How does a small helical protein hold on to a surface that mixes positive charges with aromatic rings? Arginine and lysine invite acidic partners, while the rings beside them offer greasy surface, and burying a charge carries a cost. That is the problem posed by this site on a Mut7-C RNAse domain-containing protein from Acidobacteriota.

Target sequence: MEAQPTFACDAMLGSLARWLRFAGFDTFYDPKLEDAQLAALARTQGRWLLTCDRRLAAKAGPRVLLLSGATVAQQVAELQSRLALSVDETRFFTRCSACNGEVVPVEREEVLHLVPPYVATHAPRFSRCTSCGKVYWPGTHEPRIRRTLQKLFLGLATD

Starting minibinder, 71 residues: SEDELLYELLKAGFKSYESFKELFEEVVEEVKEEYPGITNEDIIQEAGVYFQEVYDIPEDVYEKIVKKVLQ

The predicted pose of the binder on its target:
Amino acid sequence: MEAQPTFACDAMLGSLARWLRFAGFDTFYDPKLEDAQLAALARTQGRWLLTCDRRLAAKAGPRVLLLSGATVAQQVAELQSRLALSVDETRFFTRCSACNGEVVPVEREEVLHLVPPYVATHAPRFSRCTSCGKVYWPGTHEPRIRRTLQKLFLGLATD
Amino acid sequence: SEDELLYELLKAGFKSYESFKELFEEVVEEVKEEYPGITNEDIIQEAGVYFQEVYDIPEDVYEKIVKKVLQ
């Protein structure tokens, strides 16, 4: 069984990094890191380095993908054409978009004091990042974000 | 400045203030449907969560863009 790939995105790929995290992929992103530090981190942690910078791609080693797409959709298509990504809807929203930590279900009683009253009244369930503590719930926005993930990674909607 | 605000909008991936406004109005309607009785202030804040999470627009920039498109 192949392990799911992990990623490191250069500073220009912040949007791609967020969408990979929404899809459940372990994705390092820190726009403050220098190129050499990023490449070293990717090698040490066994991550695919994703970059639009030809010079960085040329010196980063064997696990690098040079992306040319201008949009996240084009970038995801390039990524999928070069890697056999296994995308699973049950992994959607299991990776923290803010810090790349794991997001796990929690009991409502643990987090009700951390959310607005209108959320506390209406949200059916809650999750929390185990690293940074950010609270998540299926809100008004989850259906829209899920549709976008399906389009980007599963090709379920077209024009 | 207006130039800086437009730069932030384009950087987030929108083609124009009008394209932002079209999506913003859709998101606002979804918030109203989910949370009956929600205040206009809370609607704008809740819609802002979407733009912060999905488009990485800082809250203060979001507030300025919203003010501009609602004028």
């Amino acid at each position: 069984m192949e392990a799911q790939p992990t990623f490191a995105c250069d500073a220009m790929l912040g949007s791609l990094a967020r969408w990979l995290r929404f899809a459940g992929f372990d994705t390092f992103y820190d726009p403050k890191l220098e190129d050499a530090q990023l490449a070293a981190l990717a090698r040490t942690q066994g991550r695919w380095l994703l970059t639009c910078d030809r010079r960085l791609a040329a010196k980063a080693g064997p696990r690098v993908l040079l992306l040319s797409g201008a949009t996240v959709a084009q970038q995801v298509a390039e990524l999928q054409s070069r890697l056999a990504l296994s995308v699973d809807e049950t992994r959607f929203f299991t990776r923290c978009s803010a810090c790349n930590g794991e997001v796990v279900p929690v009991e409502r009683e643990e987090v009700l004091h951390l959310v607005p009253p209108y959320v506390a009244t209406h949200a059916p369930r809650f999750s929390r990042c185990t690293s940074c503590g950010k609270v998540y719930w299926p809100g008004t926005h989850e259906p829209r974000i899920r549709r976008t993930l399906q389009k980007l990674f599963l090709g379920l909607a077209t024009d | 400045s207006e130039d800086e605000l437009l730069y932030e909008l384009l950087k987030a991936g929108f083609k124009s203030y009008e394209s932002f406004k079209e999506l913003f109005e859709e998101v606002v309607e979804e918030v109203k449907e989910e949370y009956p009785g929600i205040t206009n202030e809370d609607i704008i804040q809740e819609a802002g969560v979407y733009f912060q999470e999905v488009y990485d627009i800082p809250e203060d920039v979001y507030e300025k863009i919203v003010k501009k498109v609602l004028q």

The structures and effects on binding here are a prediction model's plausible guesses, and none has been measured. Each round starts from the best design so far. Replacements are always in the binder, and the residues they touch belong to the target.

Q: In helix 3, binder E53 makes a salt bridge with target K134 and hydrogen bonds with S97 and R18, while V54 rests against W19 and I145. What do E53→M and V54→S do?

A: Predicted affinity is about the same, and neither is kept. M53 trades the K134 and S97 contacts for packing against F22, Y136, H141 and I145, while S54 swaps valine's packing for a backbone hydrogen bond with R18. Gains and losses may cancel.

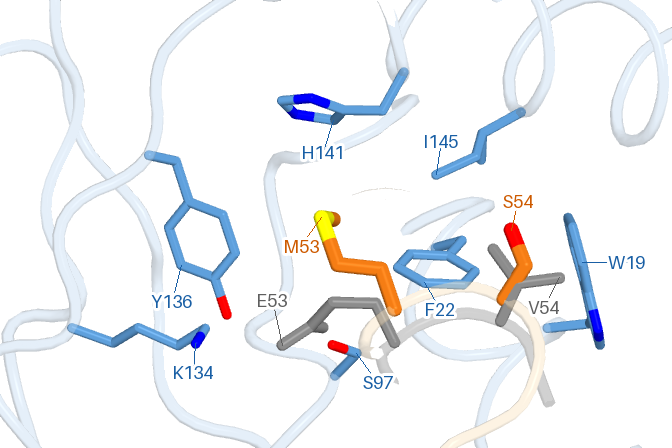
E53→M and V54→S, with old side chains in gray, new ones in orange, and target residues including W19, F22 and K134 in blue. These views use one predicted model apiece and draw its polar contacts as dashes; the description keeps to bonds found in a majority of the models.

Q: Binder E34, in helix 2, lies against target T140, and Y55, in helix 3, has no steady target contact. How about E34→L with Y55→Q?

A: The pair is expected to hurt and is dropped. L34 touches G139 as well as T140, Q55 still has no steady partner, and binder Y50 loses I145. Tyrosine 55 may support the binder's own fold, but either replacement could be responsible.

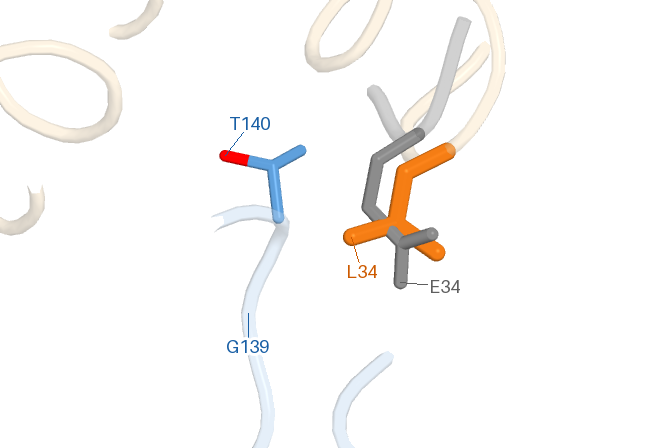
E34→L beside target G139 and T140.

Q: Binder V54 sits against target W19 and I145. What happens with the larger side chain of V54→W?

A: It scores far below the starting design, so valine stays. The binder no longer has a reliable modelled position on the target, which suggests that tryptophan is too bulky here.

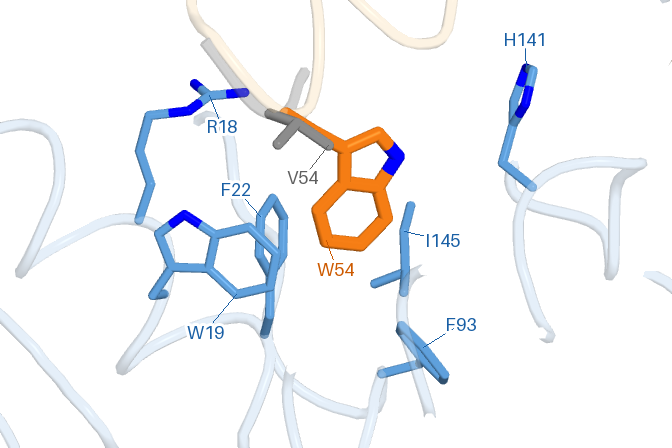
V54→W among target residues including W19, F22 and I145.

Q: Binder E53 reaches target K134, S97 and R18. What if E53→D shortens it by one carbon?

A: Predicted affinity is higher, making this the best design so far. D53 keeps the K134 salt bridge but loses both hydrogen bonds, though the backbone bond with R18 returns in later models. A shorter acid may give up less freedom when it pairs with lysine.

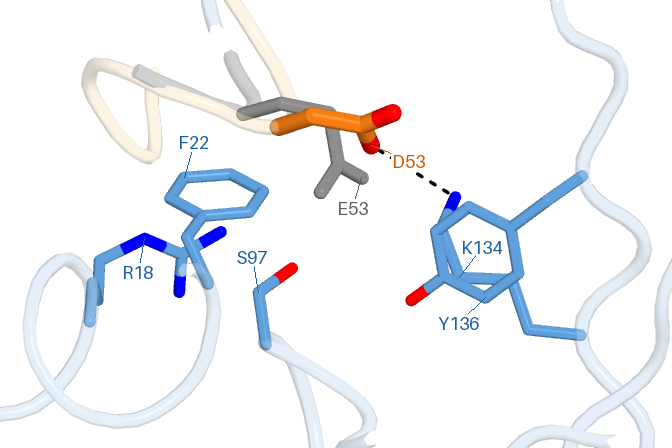
E53→D near target R18, S97 and K134.

Q: Binder V27, in helix 2, only grazes target H141 and R144, while loop residue Y35 leans on Y118 and H122. What comes of V27→L and Y35→R?

A: The pair scores above the best design so far, and both are kept. L27 packs against H141 and R144 and makes a backbone hydrogen bond with H141, while R35 retains tyrosine's partners. Binder E34 and E46 also gain hydrogen bonds to T140, although I38 loses Y118. Leucine plausibly fills a gap, but the credit belongs to the pair.

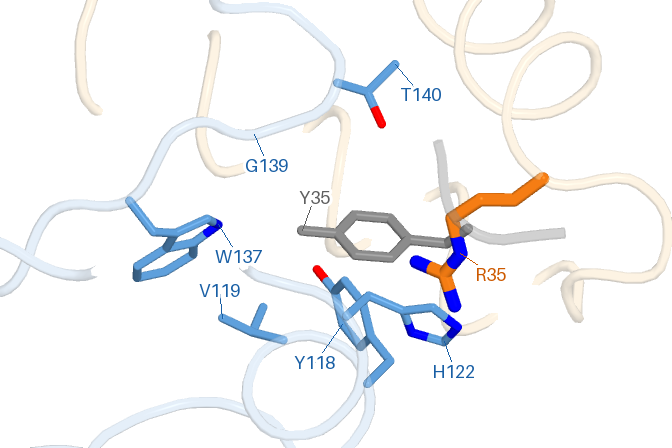
Y35→R near target Y118, H122 and T140.

Q: Binder D53 now contacts target K134 and R18, and V54 nestles against W19, F22 and I145. How do D53→E and V54→W fare together?

A: Predicted affinity is far lower, and both are discarded. No dependable arrangement of the complex emerges. Tryptophan did this alone, so crowding at position 54 is again the likely cause.

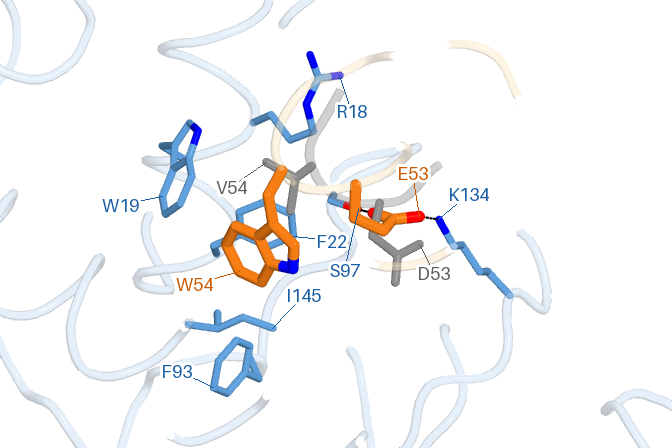
V54→W and D53→E with target residues including W19, F22 and K134.

Q: In helix 2, binder L23 brushes target R144, while E30 forms a salt bridge with it and touches H141. What about L23→Y and E30→N?

A: These are expected to hurt badly and are not kept. The binder's placement becomes uncertain. Removing a negative charge beside R144 is a plausible cause, though the added ring could also interfere.

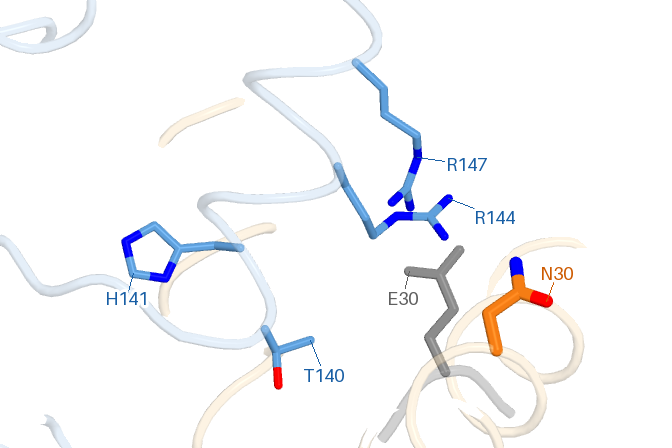
E30→N near target T140, H141, R144 and R147.

Q: Binder E34 touches and hydrogen-bonds to target T140, while loop residue I38 has no lasting contact. Where do E34→V and I38→L lead?

A: Together they are expected to help, and both carry forward. V34 rests on T140 without the hydrogen bond, and L38 reaches Y118 as binder R35 leaves it. Nonpolar packing may suit this patch, though the two contributions cannot be separated.

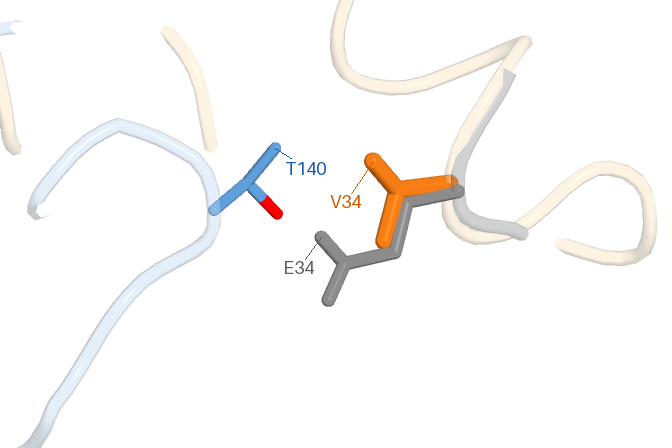
E34→V beside target T140.

Q: Binder R35 lies against target H122, and D53 contacts K134 and R18. What if R35→Y and D53→E restore the starting residues?

A: The variant scores far below the best design so far, which stands. Y35 still touches H122, and E53 pairs with K134 and regains S97, but backbone hydrogen bonds from binder positions 52 and 53 to R18 disappear. These modest shifts hardly explain so large a drop.

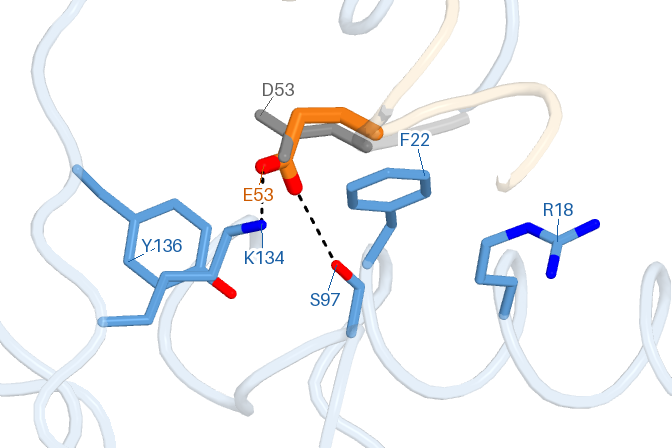
D53→E near target R18, S97 and K134.

Q: Binder Y50, in helix 3, lies across target H141, R144 and I145, and R35 touches H122. What is the effect of R35→Q with Y50→W?

A: Predicted affinity is much lower, so neither stays. W50 keeps the same partners, but Q35 leaves H122 for a hydrogen bond with T140, and binder L27 and E30 lose H141. The larger ring may displace helix 2, and losing arginine may also matter.

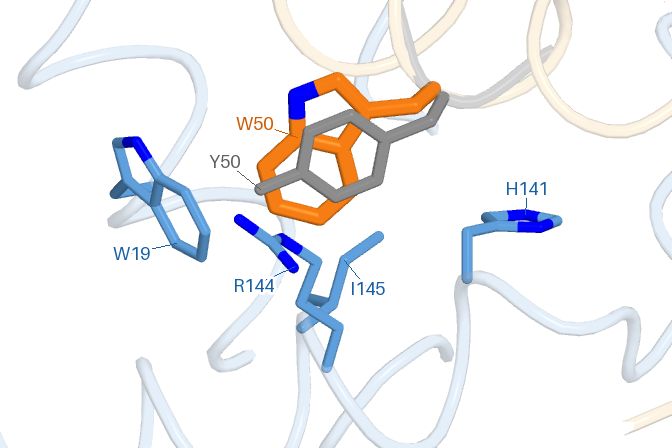
Y50→W among target W19, H141, R144 and I145.

Q: Binder L23 skims target R144, and Q52, in helix 3, makes a backbone hydrogen bond with R18. How do L23→F and Q52→L compare?

A: They score below the best design so far and are set aside. Both contacts persist, and binder R35 gains a hydrogen bond to T140, so the contacts leave the decline unexplained.

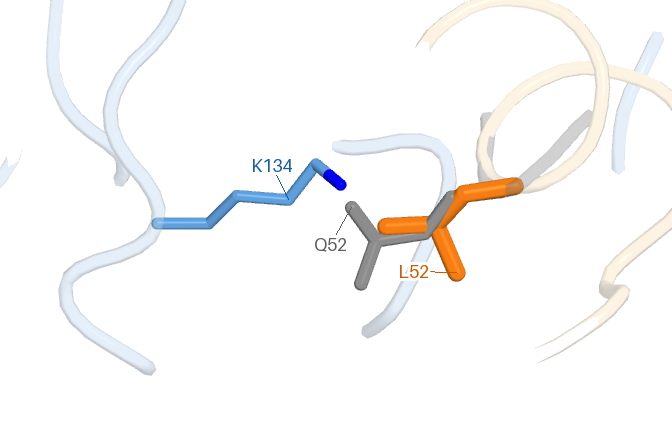
Q52→L near target K134.

Q: Binder L27 fits against target H141 and R144, with L23 at the edge of R144. What follows from L23→V and L27→M?

A: The pair is expected to hurt greatly, and both leucines stay. V23 remains peripheral and M27 keeps the packing, but the backbone hydrogen bond with H141 goes, as does binder Q52's with R18. Leucine's shape at either position may help seat helix 2.

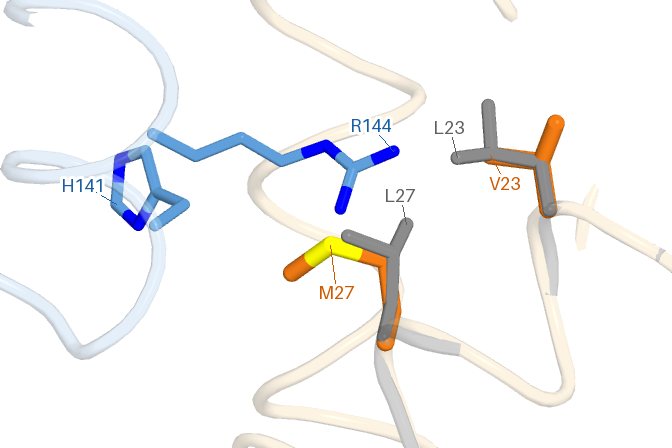
L27→M and L23→V beside target H141 and R144.

Q: Binder D42, in helix 3, rests on target Y118. Does lengthening it with D42→E matter?

A: Predicted affinity is essentially unchanged, and aspartate stays. E42 touches the same ring with the same charge, so either length seems acceptable.

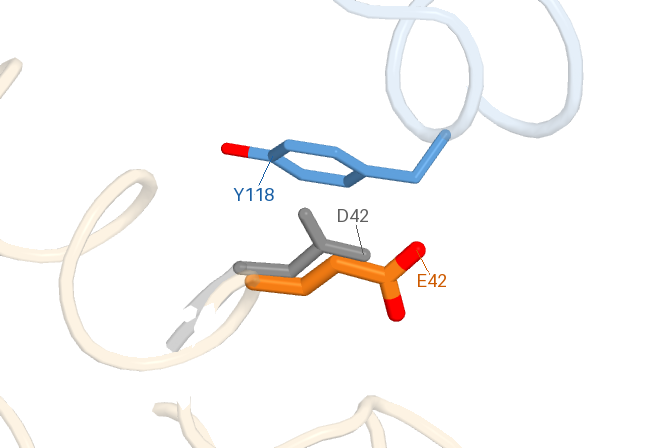
D42→E beside target Y118.

Q: Binder L27 contacts target H141 and R144, and R35 contacts H122. What do the reversions L27→V and R35→Y bring?

A: They score far below the best design so far and are rejected. V27 keeps R144 but loses H141, Y35 touches H122 and T140, and binder E46 loses some of its hold on T140. New contacts, including a salt bridge from binder E30 to R147, apparently fail to compensate.

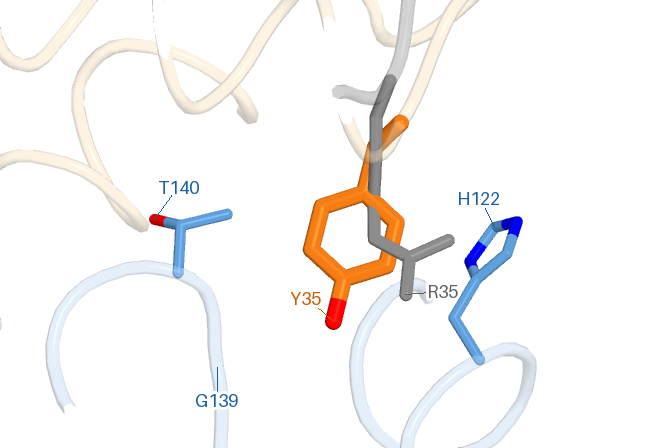
R35→Y near target H122, G139 and T140.

Q: Binder E26, in helix 2, forms a salt bridge with target R144, while E46, in helix 3, packs and hydrogen-bonds with Y118 and T140. What happens with E26→D and E46→R?

A: Predicted affinity is far lower, and both glutamates stay. The complex has no trustworthy modelled arrangement. A long positive side chain probably disrupts E46's hydrogen bonds, though the shorter acid at 26 may contribute.

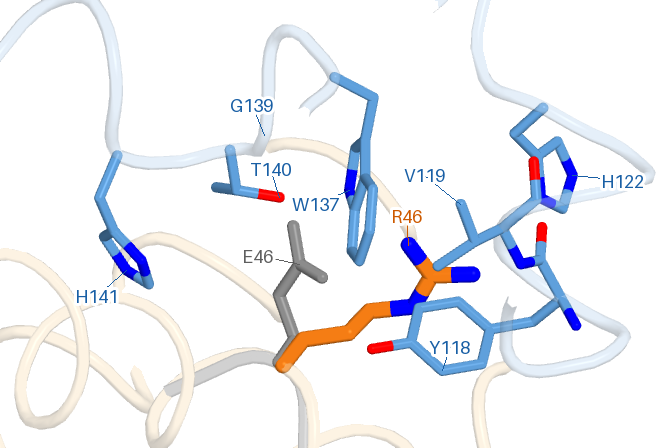
E46→R laid onto the earlier design's pose, near target Y118, T140 and H141.

Q: Binder R35 rests against target H122. What does R35→S do by itself?

A: It is expected to hurt substantially, so arginine stays. S35 loses H122 and only brushes T140. Serine probably lacks the reach, but reach may not be everything, since tyrosine touches H122 in paired variants that also fare poorly.

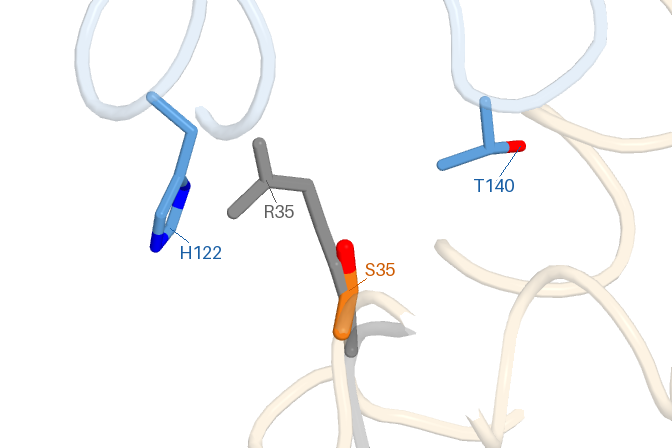
R35→S near target H122 and T140.

The best design overall comes from round eight and scores far above the start, with a confidently predicted interface. It carries V27→L, E34→V, Y35→R, I38→L and E53→D.

Final sequence: SEDELLYELLKAGFKSYESFKELFEELVEEVKEVRPGLTNEDIIQEAGVYFQDVYDIPEDVYEKIVKKVLQ

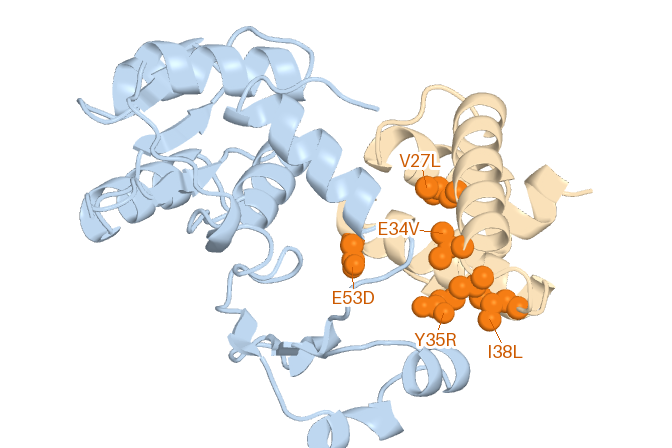
The final complex, with the target in pale blue, the binder in pale orange, and side chains that differ from the start as orange spheres.

So what does this target want? The predictions favor acids facing its positive charges: binder E26 and E30 at R144, D56 at R18, and D53 at K134, where aspartate is preferred to glutamate. Another acid, E46, supplies hydrogen bonds to target Y118 and T140, while position 42 accepts either acid.

Between the charges, they favor moderately sized nonpolar side chains: binder L27 against H141 and R144, V31 and V34 on T140, L38 on Y118, and V54 against W19, F22 and I145. Binder Y50 covers H141, R144 and I145, and R35 lies against H122. Single replacements support the choices at 35, 53 and 54, whereas those at 27, 34 and 38 rest on paired changes.

The predictions argue against tryptophan at binder position 54 and serine at 35. Less directly, they discourage enlarging Y50, replacing L23, or removing the negative charge at 30 or 46. Extra contacts alone do not ensure higher predicted affinity here, where side chains seem to need the length and shape of the space they occupy.